The target is a CdiA toxin EC869-like domain-containing protein from Micromonosporaceae.

Target sequence: MDEMGLKGMPAPNNPTIDAFDPVTGTATSIKTKALHEGFYNGKALQTELRRDVRKLERYEGKTFGDAVINKDDIRHRQLIVGIPSGTVSNEQYAAMVDGYRYGLKRQVDVIYVIVK

Starting nanobody binder, numbered sequentially rather than by an antibody scheme: EVQLLESGGGLVQAGDSLRLSCAASGRTFSINAMGWFRQAPGKEREFVAAIRWVINLLYYADSVKGRFTISRDNAKNTVYLQMNSLKPEDTAIYYCAADVGSDGTYDIGRLRADYWGQGTQVTVSS

Backbone model:
């Protein structure tokens, strides 16, 4: 696998993004959602996903590490959401669909991955 | 009302790669997920890999992780299975499957098979 930021850098001191790839101009935020805990009903999940999208949508660059990211350097915004395997309710699934579509309207590419 | 057509099967040697394709036609707007199952002679049909269409979620059986990659071409309603480092135990008829509906809860990481293709034979010789 390419290192995250094969041509970019991790963003350990940036509270909004986790990585930036200067070749593609991709700013990446990574979140994990523990869907099987009792807190995460569909409404709560939808609210969190939309918040995560908005934070990434509004990111306009920042110095992190030795790099400076200008607003114009950011060409793609990617939100990676880790979810556990197993059963999700219709309401949780609808929240994930909503998060994906909400991101599309705001030019944030939401990607779900299964984590262990 | 969804038809699935597999292609790309064949006879290869262990260690080779092969790419399967599954083209969907008909009422494809209703597809939630597509993926692959396989069935070797004398064994039960087993899940291989799937992709959920709308949310772009990918998941794999443990036996193929790291060797097989599922992908899609949204413009062509086509799903691909890239199979690398093939082994004789991968020999099977590979079936494309599609999930076109929801009736309660979703088992994320599992593909419901509402429609099946006809299957394509993959044979891996030692």
């Amino acid at each position: 696998m390419d290192e995250m930021g094969l041509k970019g850098m991790p963003a350990p001191n940036n509270p909004t993004i986790d990585a930036f790839d200067p070749v593609t101009g991709t700013a990446t935020s990574i979140k994990t959602k523990a869907l099987h805990e009792g807190f995460y009903n569909g409404k709560a999940l939808q609210t969190e996903l939309r918040r995560d999208v908005r934070k990434l949508e509004r990111y306009e660059g920042k110095t992190f590490g030795d790099a400076v990211i200008n607003k114009d350097d950011i060409r793609h915004r990617q939100l990676i959401v880790g979810i556990p395997s197993g059963t999700v309710s219709n309401e949780q699934y609808a929240a994930m669909v909503d998060g994906y579509r909400y991101g599309l309207k705001r030019q944030v590419d939401v990607i779900y991955v299964i984590v262990k | 009302e969804v038809q699935l057509l597999e292609s790309g099967g064949g006879l290869v040697q262990a260690g080779d790669s092969l790419r399967l394709s599954c083209a969907a036609s008909g009422r494809t707007f209703s597809i939630n997920a597509m993926g692959w199952f396989r069935q070797a002679p004398g064994k039960e049909r087993e899940f291989v890999a799937a992709i959920r269409w709308v949310i772009n979620l990918l998941y794999y059986a443990d036996s193929v992780k790291g060797r097989f990659t599922i992908s899609r071409d949204n413009a062509k309603n086509t799903v691909y299975l890239q199979m690398n480092s093939l082994k004789p135990e991968d020999t099977a008829i590979y079936y494309c499957a599609a999930d076109v509906g929801s009736d309660g809860t979703y088992d994320i990481g599992r593909l419901r098979a509402d429609y099946w293709g006809q299957g394509t034979q993959v044979t891996v010789s030692s």

All structures and effects of sequence changes here come from computational prediction, not measurement.

## Variant 1

Problem: The binder's I55 packs against target Y93, M96, V97 and Y112, while L58 makes no steady contact. Its I108 touches target V88, Y93 and I114 and shares a backbone hydrogen bond with G86. Should I55Y, L58M and I108Y together bind worse than the starting design?

Solution: Yes, predicted binding is worse, with no reliable bound arrangement. Tyrosines may crowd sites that hold isoleucine, though no single substitution can be blamed.

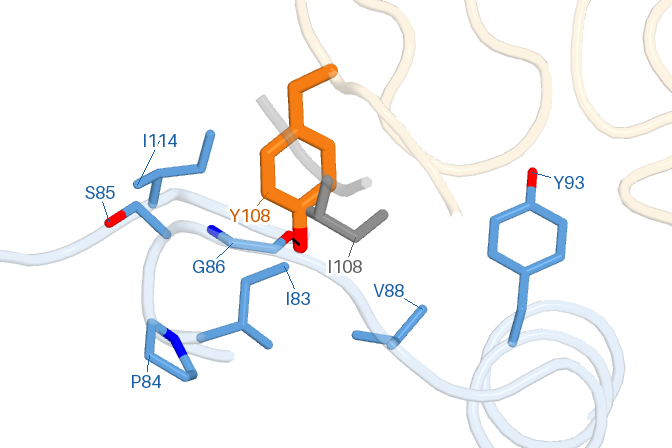
I108Y near target G86, V88, Y93 and I114, with the old side chain gray, the new orange and target residues blue. Only one of the repeated predictions is pictured each time, with dashes for its possible hydrogen bonds; some don't hold up in repeat predictions, and the text doesn't count them.

## Variant 2

Problem: Binder I55 rests on the target's helical patch of Y93, M96 and V97, while Y59 has no stable partner. Is complex formation favored or disfavored by I55V with Y59F?

Solution: Strongly favored, the model predicts, and both substitutions carry forward. V55 keeps isoleucine's contacts, and F59 reaches target I114. Binder N56 now packs against target Y100 and hydrogen-bonds to the backbones of V110 and Y112, while binder G104 loses a backbone bond to N90. A smaller residue at 55, a less polar ring at 59, or both may let this CDR2 loop settle against the target's strand.

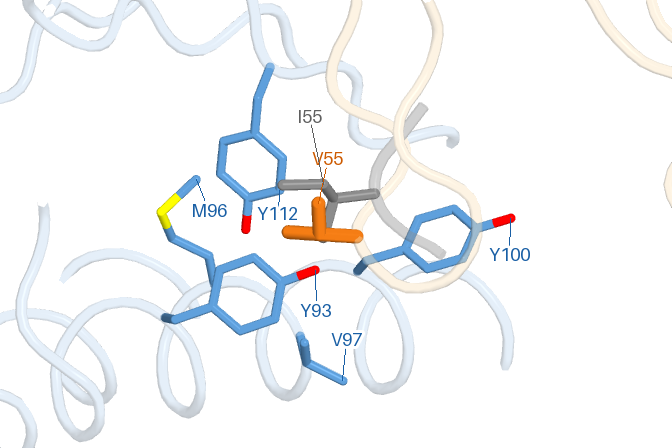
I55V beside target Y93, M96, V97, Y100 and Y112.

## Variant 3

Problem: Binder L57 lies against target Y112 and I114. Binder I108 now touches V88, Y93 and M96, still bonded to G86. Is the interaction likely to be reinforced by L57I with I108G?

Solution: No, it is likely undermined severely, and the model cannot place the binder with confidence. Glycine removes a hydrophobic anchor and isoleucine reshapes another, so either could contribute.

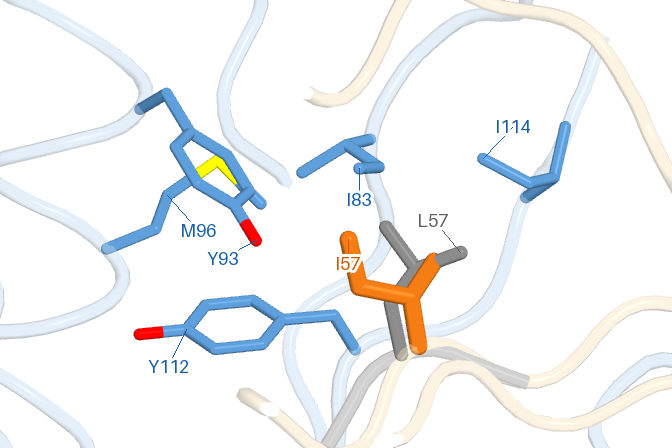
L57I near target M96, Y112 and I114.

## Variant 4

Problem: Next to L57, binder L58 now packs against target I111 and pairs its backbone with Y112. What happens to predicted binding with L57F and L58M?

Solution: It gets much weaker. F57 adds target M96 to its partners, but M58 only grazes Y112. Binder G104 regains its bond to N90, yet the contacts of binder N56, F59 and T105 with V110, I114 and T87, respectively, disappear. The new shapes probably pry the loop from the strand.

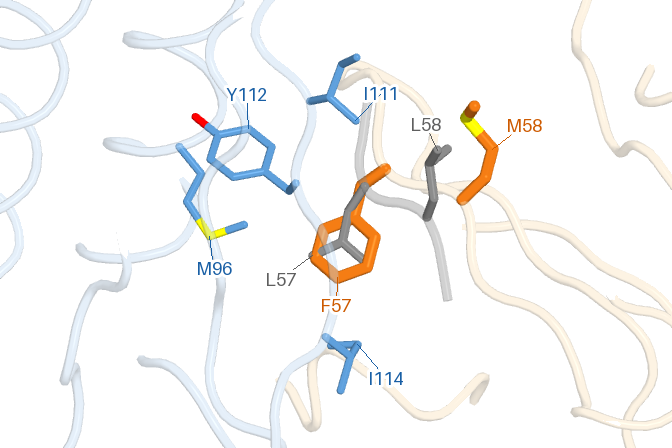
L57F and L58M with target M96, I111, Y112 and I114.

## Variant 5

Problem: Binder L58 holds target I111 and Y112, whereas D107 only brushes G86 and T87. Which direction does predicted binding move with L58S and D107N?

Solution: Sharply downward, leaving no dependable bound structure. Small, polar serine cannot cover I111 as leucine does, which is a plausible cause, although losing the charge at 107 may matter too.

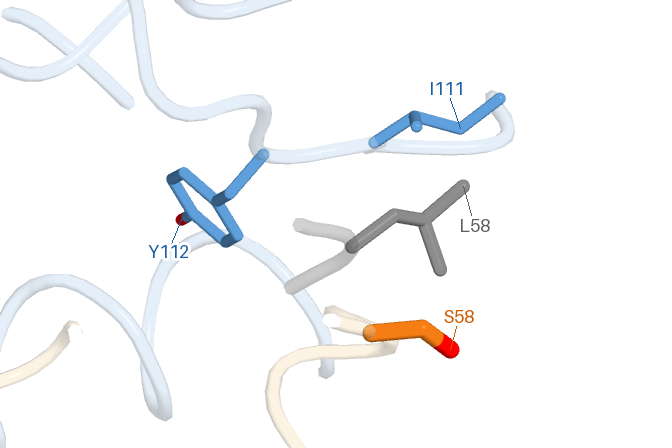
L58S beside target I111 and Y112.

## Variant 6

Problem: Binder T105, in the CDR3 loop, packs against target T87. Does T105K hurt or help predicted binding?

Solution: Neither; it is about the same, and threonine stays. K105 only skims target V88 and N90, suggesting that the T87 contact contributes little.

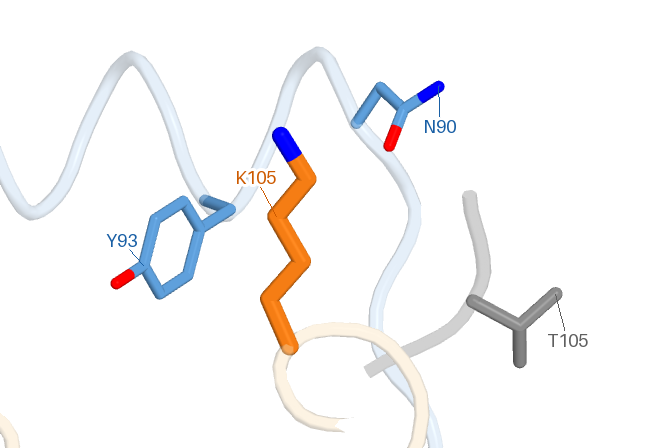
T105K near target N90 and Y93, with the old binder laid onto the new pose.

## Variant 7

Problem: Binder I108 nestles among target V88, Y93 and M96 and bonds to the G86 backbone. Should I108Y alone bind worse than the best design so far?

Solution: Yes, it is predicted to bind worse. Y108 keeps V88 and Y93 but loses M96 and G86. Binder L57 gains target I83, while binder Y106 loses its backbone bond to V88. The ring appears too bulky here, displacing CDR3 from the target's loop.

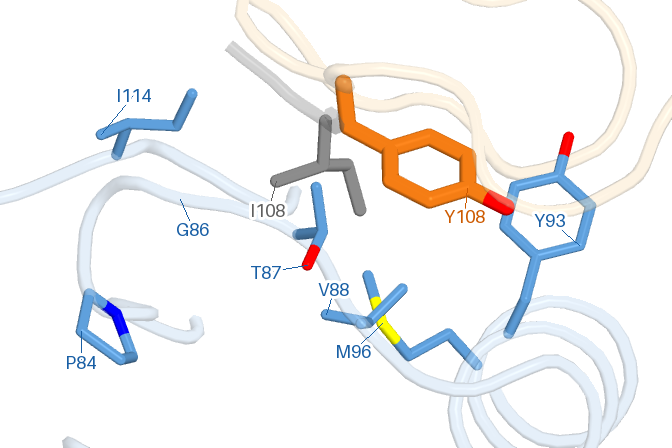
I108Y among target G86, V88, Y93 and M96.

## Variant 8

Problem: Binder R52 has only marginal contact with target Y93, as D107 does with G86 and T87. Is complex formation favored or disfavored by R52N with D107S?

Solution: Heavily disfavored in the prediction. S107 remains peripheral. N52 packs and hydrogen-bonds with Y93, binder V54 also reaches Y93, and binder G104 and Y106 gain bonds to N90. However, binder V55 loses V97, and both the N56 backbone bond and L57 packing with target Y112 vanish. The new contacts seem poor compensation for that grip on the strand.

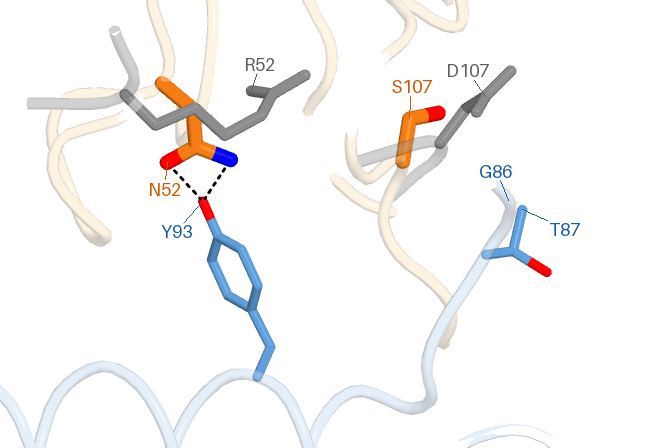
R52N and D107S with target G86, T87 and Y93.

## Variant 9

Problem: Binder L58 grips target I111 and Y112, Y106 packs on Y93 and bonds to the V88 backbone, and D107 sits at the fringe. Is the interaction likely to be reinforced by L58G, Y106W and D107W?

Solution: No, it is likely undermined badly, with no trustworthy complex emerging. Glycine may loosen the strand pairing, and two tryptophans may crowd the target's loop.

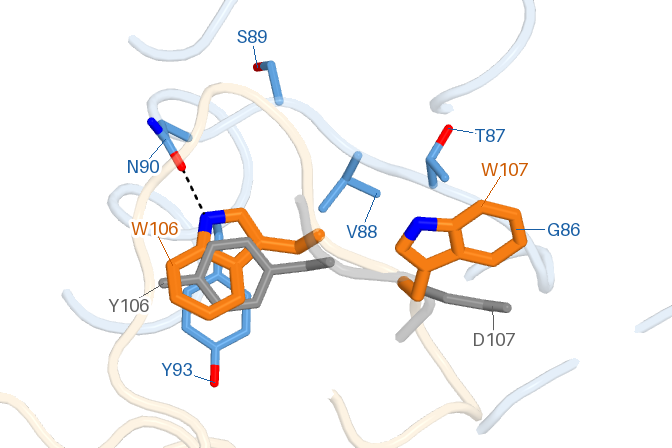
Y106W and D107W near target G86, T87, V88 and Y93.

## Variant 10

Problem: Binder N56 touches target Y100 and bonds to the V110 and Y112 backbones, while I108 sits among V88, Y93 and M96. What happens to predicted binding with N56L and I108Y?

Solution: It becomes far weaker, and the binder's placement is uncertain. I108Y is already unfavorable alone, and leucine's inability to form side-chain hydrogen bonds probably adds to the damage.

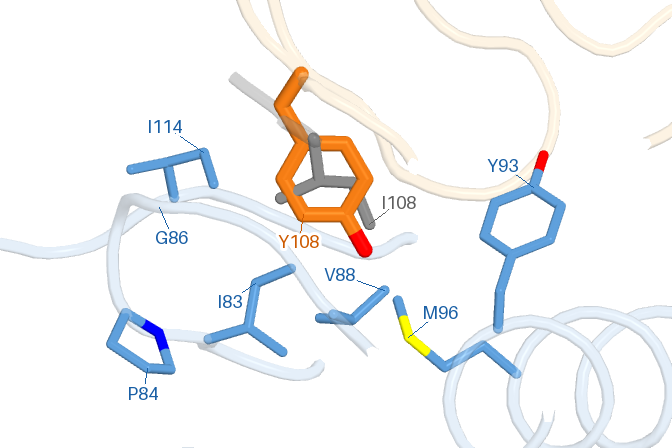
I108Y near target G86, V88, Y93 and M96.

## Variant 11

Problem: Binder L57 covers target Y112 and I114. Which direction does predicted binding move with L57I alone?

Solution: Downward. I57 keeps both partners and adds M96, and binder L58 gains a backbone bond with I114. Yet binder N56 loses its bond to V110, and binder I108 its bond to G86. Branching closer to the backbone may nudge these neighbors out of place.

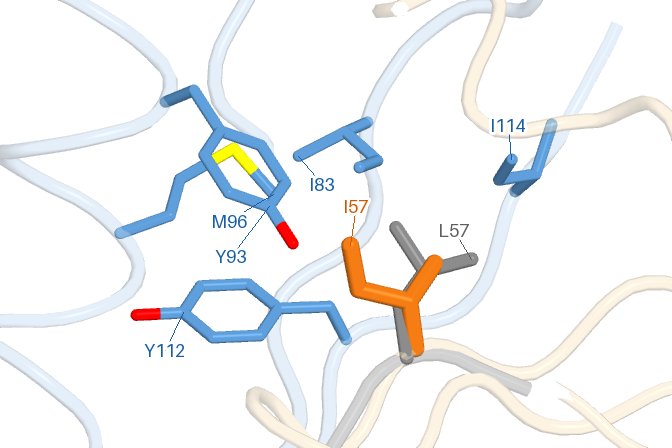
L57I against target M96, Y112 and I114.

## Variant 12

Problem: Binder L57 and L58 line the target's strand at I111, Y112 and I114, while Y106 meets V88 and Y93. Do L57R, L58P and Y106I together hurt or help predicted binding?

Solution: They hurt greatly, and no convincing docked arrangement remains. Arginine brings charge to a hydrophobic surface, and proline lacks the backbone NH used in strand pairing. Both are suspects, but Y106I's share is unknown.

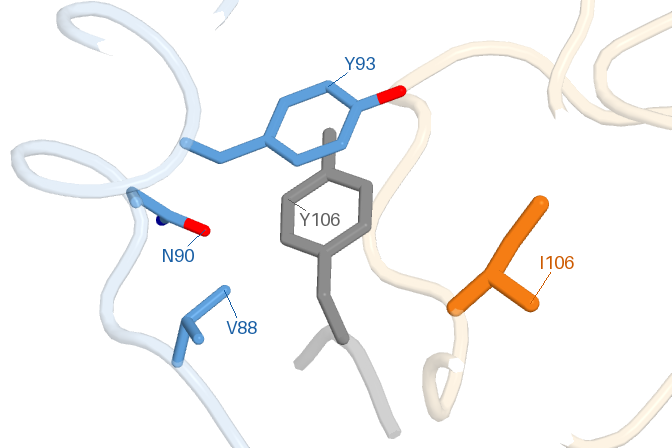
Y106I near target V88, N90 and Y93, with the variant laid onto the earlier design's pose.

## Variant 13

Problem: Binder V55 touches target Y93, M96, V97 and Y112; T105 touches T87; and I108 touches V88, Y93, M96 and G86. Should V55P, T105K and I108L together bind worse than the best design so far?

Solution: No, they should bind better, and all three carry forward. P55 and K105 keep their predecessors' partners, and L108 loses only Y93. Binder V54 gains Y100 packing and a backbone hydrogen bond to Y93, while binder L58 gains a backbone bond with I114. Proline may stiffen the loop in a useful shape, though leucine could share the credit; T105K alone is about neutral.

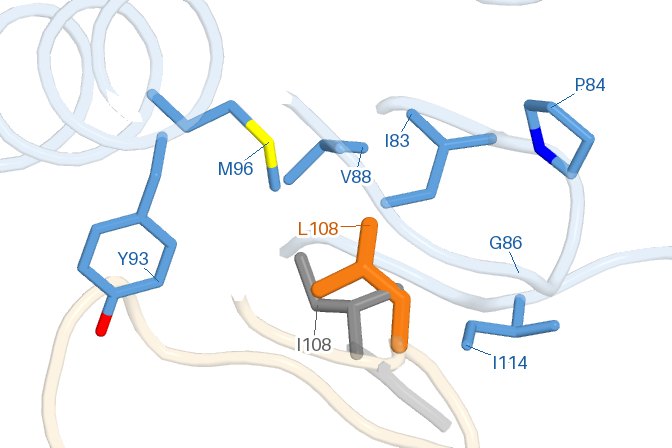
I108L among target G86, V88, Y93 and M96.

## Variant 14

Problem: Binder P55 sits between target Y93, M96, V97 and Y112. Is complex formation favored or disfavored by P55Y?

Solution: Strongly disfavored, according to the model, which finds no assured fit. This hollow accepts isoleucine, valine and proline, so tyrosine is probably too large.

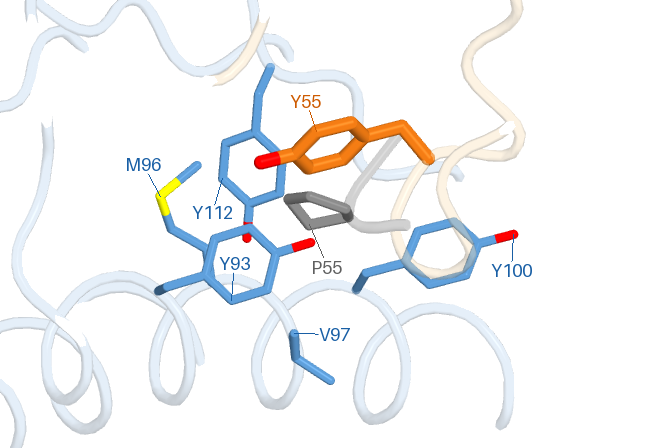
P55Y beside target Y93, M96, V97 and Y112.

## Variant 15

Problem: Binder N56 engages target Y100, V110 and Y112, Y106 engages V88 and Y93, and G109 scarcely reaches I114. Is the interaction likely to be reinforced by N56H, Y106L and G109M?

Solution: No, it is likely left about as is, so none is kept. H56 retains Y100 and Y112, adds I111, and trades the V110 hydrogen bond for one to target D109. L106 keeps Y93 but loses the V88 bond, and binder M109 packs against target S85 and I114. Binder P55 gains Y100 as V54 loses V97. Gains and losses may simply cancel.

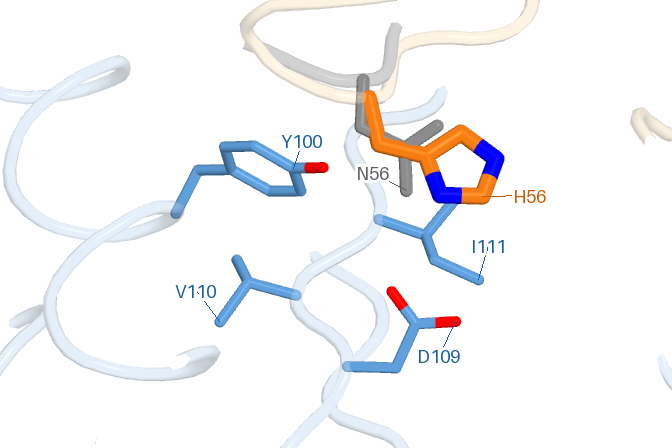
N56H with target Y100, D109, V110 and I111.

## Variant 16

Problem: Binder N56 and L58 fasten the target's strand at V110, I111, Y112 and I114, and L108 packs against V88 and M96. What happens to predicted binding with N56F, L58T and L108V?

Solution: It weakens drastically, and the binding mode is unresolved. Phenylalanine removes a hydrogen-bonding side chain, while threonine and valine shrink two hydrophobic anchors. Any of these could be responsible.

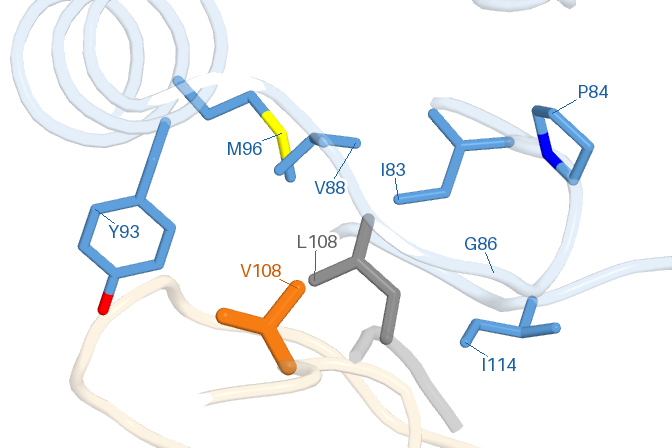
L108V near target V88, Y93 and M96, with the variant laid onto the earlier design's pose.

## Variant 17

Problem: Binder W53 makes only glancing contact with target Y100. Which direction does predicted binding move with W53L?

Solution: Upward, and the substitution is kept. L53 is just as marginal against Y100, so its contacts do not explain the gain.

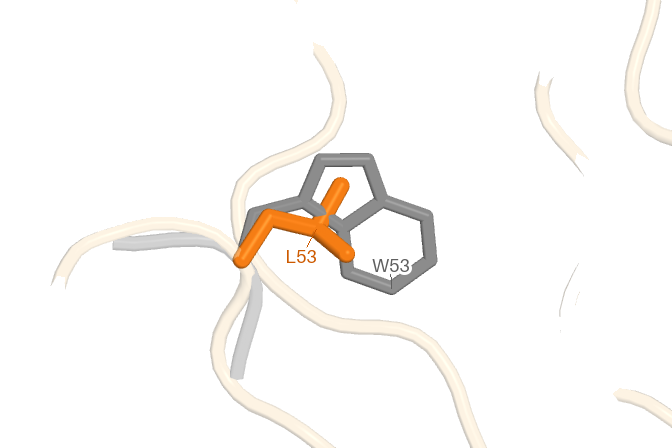
W53L, with no target residue close enough to be drawn.

## What the predictions favor

The best design overall is variant 17, which carries W53L, I55P, Y59F, T105K and I108L. It has a confidently modelled interface and is predicted to bind far better than the start.

Final sequence: EVQLLESGGGLVQAGDSLRLSCAASGRTFSINAMGWFRQAPGKEREFVAAIRLVPNLLFYADSVKGRFTISRDNAKNTVYLQMNSLKPEDTAIYYCAADVGSDGKYDLGRLRADYWGQGTQVTVSS

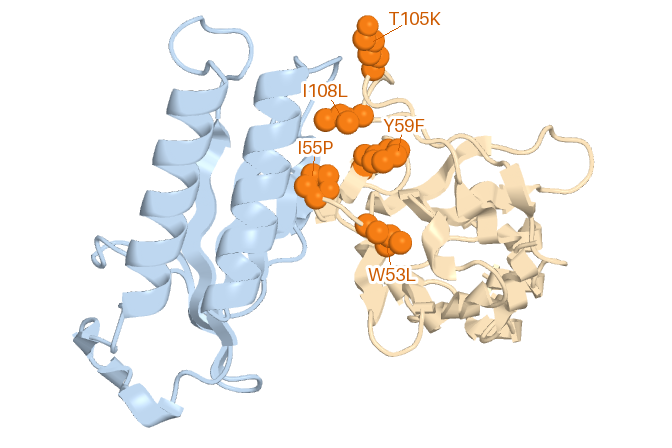
The final complex, with the target pale blue, the binder pale orange and side chains that differ from the start as orange spheres.

The predictions favor a CDR2 loop that covers the target's helix and pairs with its strand. Binder V54 meets target Y93, V97 and Y100, and framework R72 hydrogen-bonds to Y100. Position 55 suits a compact nonpolar residue, such as proline or valine, against Y93, M96, V97 and Y112. Position 56 appears to need a hydrogen-bonding side chain near target D109 and V110, asparagine or perhaps histidine. Leucines at 57 and 58, followed by F59, cover target I111 through I114, with backbone bonds from 56 and 58 securing the pairing. In CDR3, leucine or isoleucine at 108 fits against V88, Y93 and M96, while 105 tolerates threonine or lysine.

The predictions argue against tyrosine at 55 or 108 and isoleucine at 57. Nonpolar residues at 56 and every replacement at 58 also fare poorly, though these are only tested alongside other substitutions. Extra contacts elsewhere are not expected to make up for a loosened hold on the target's strand around Y112.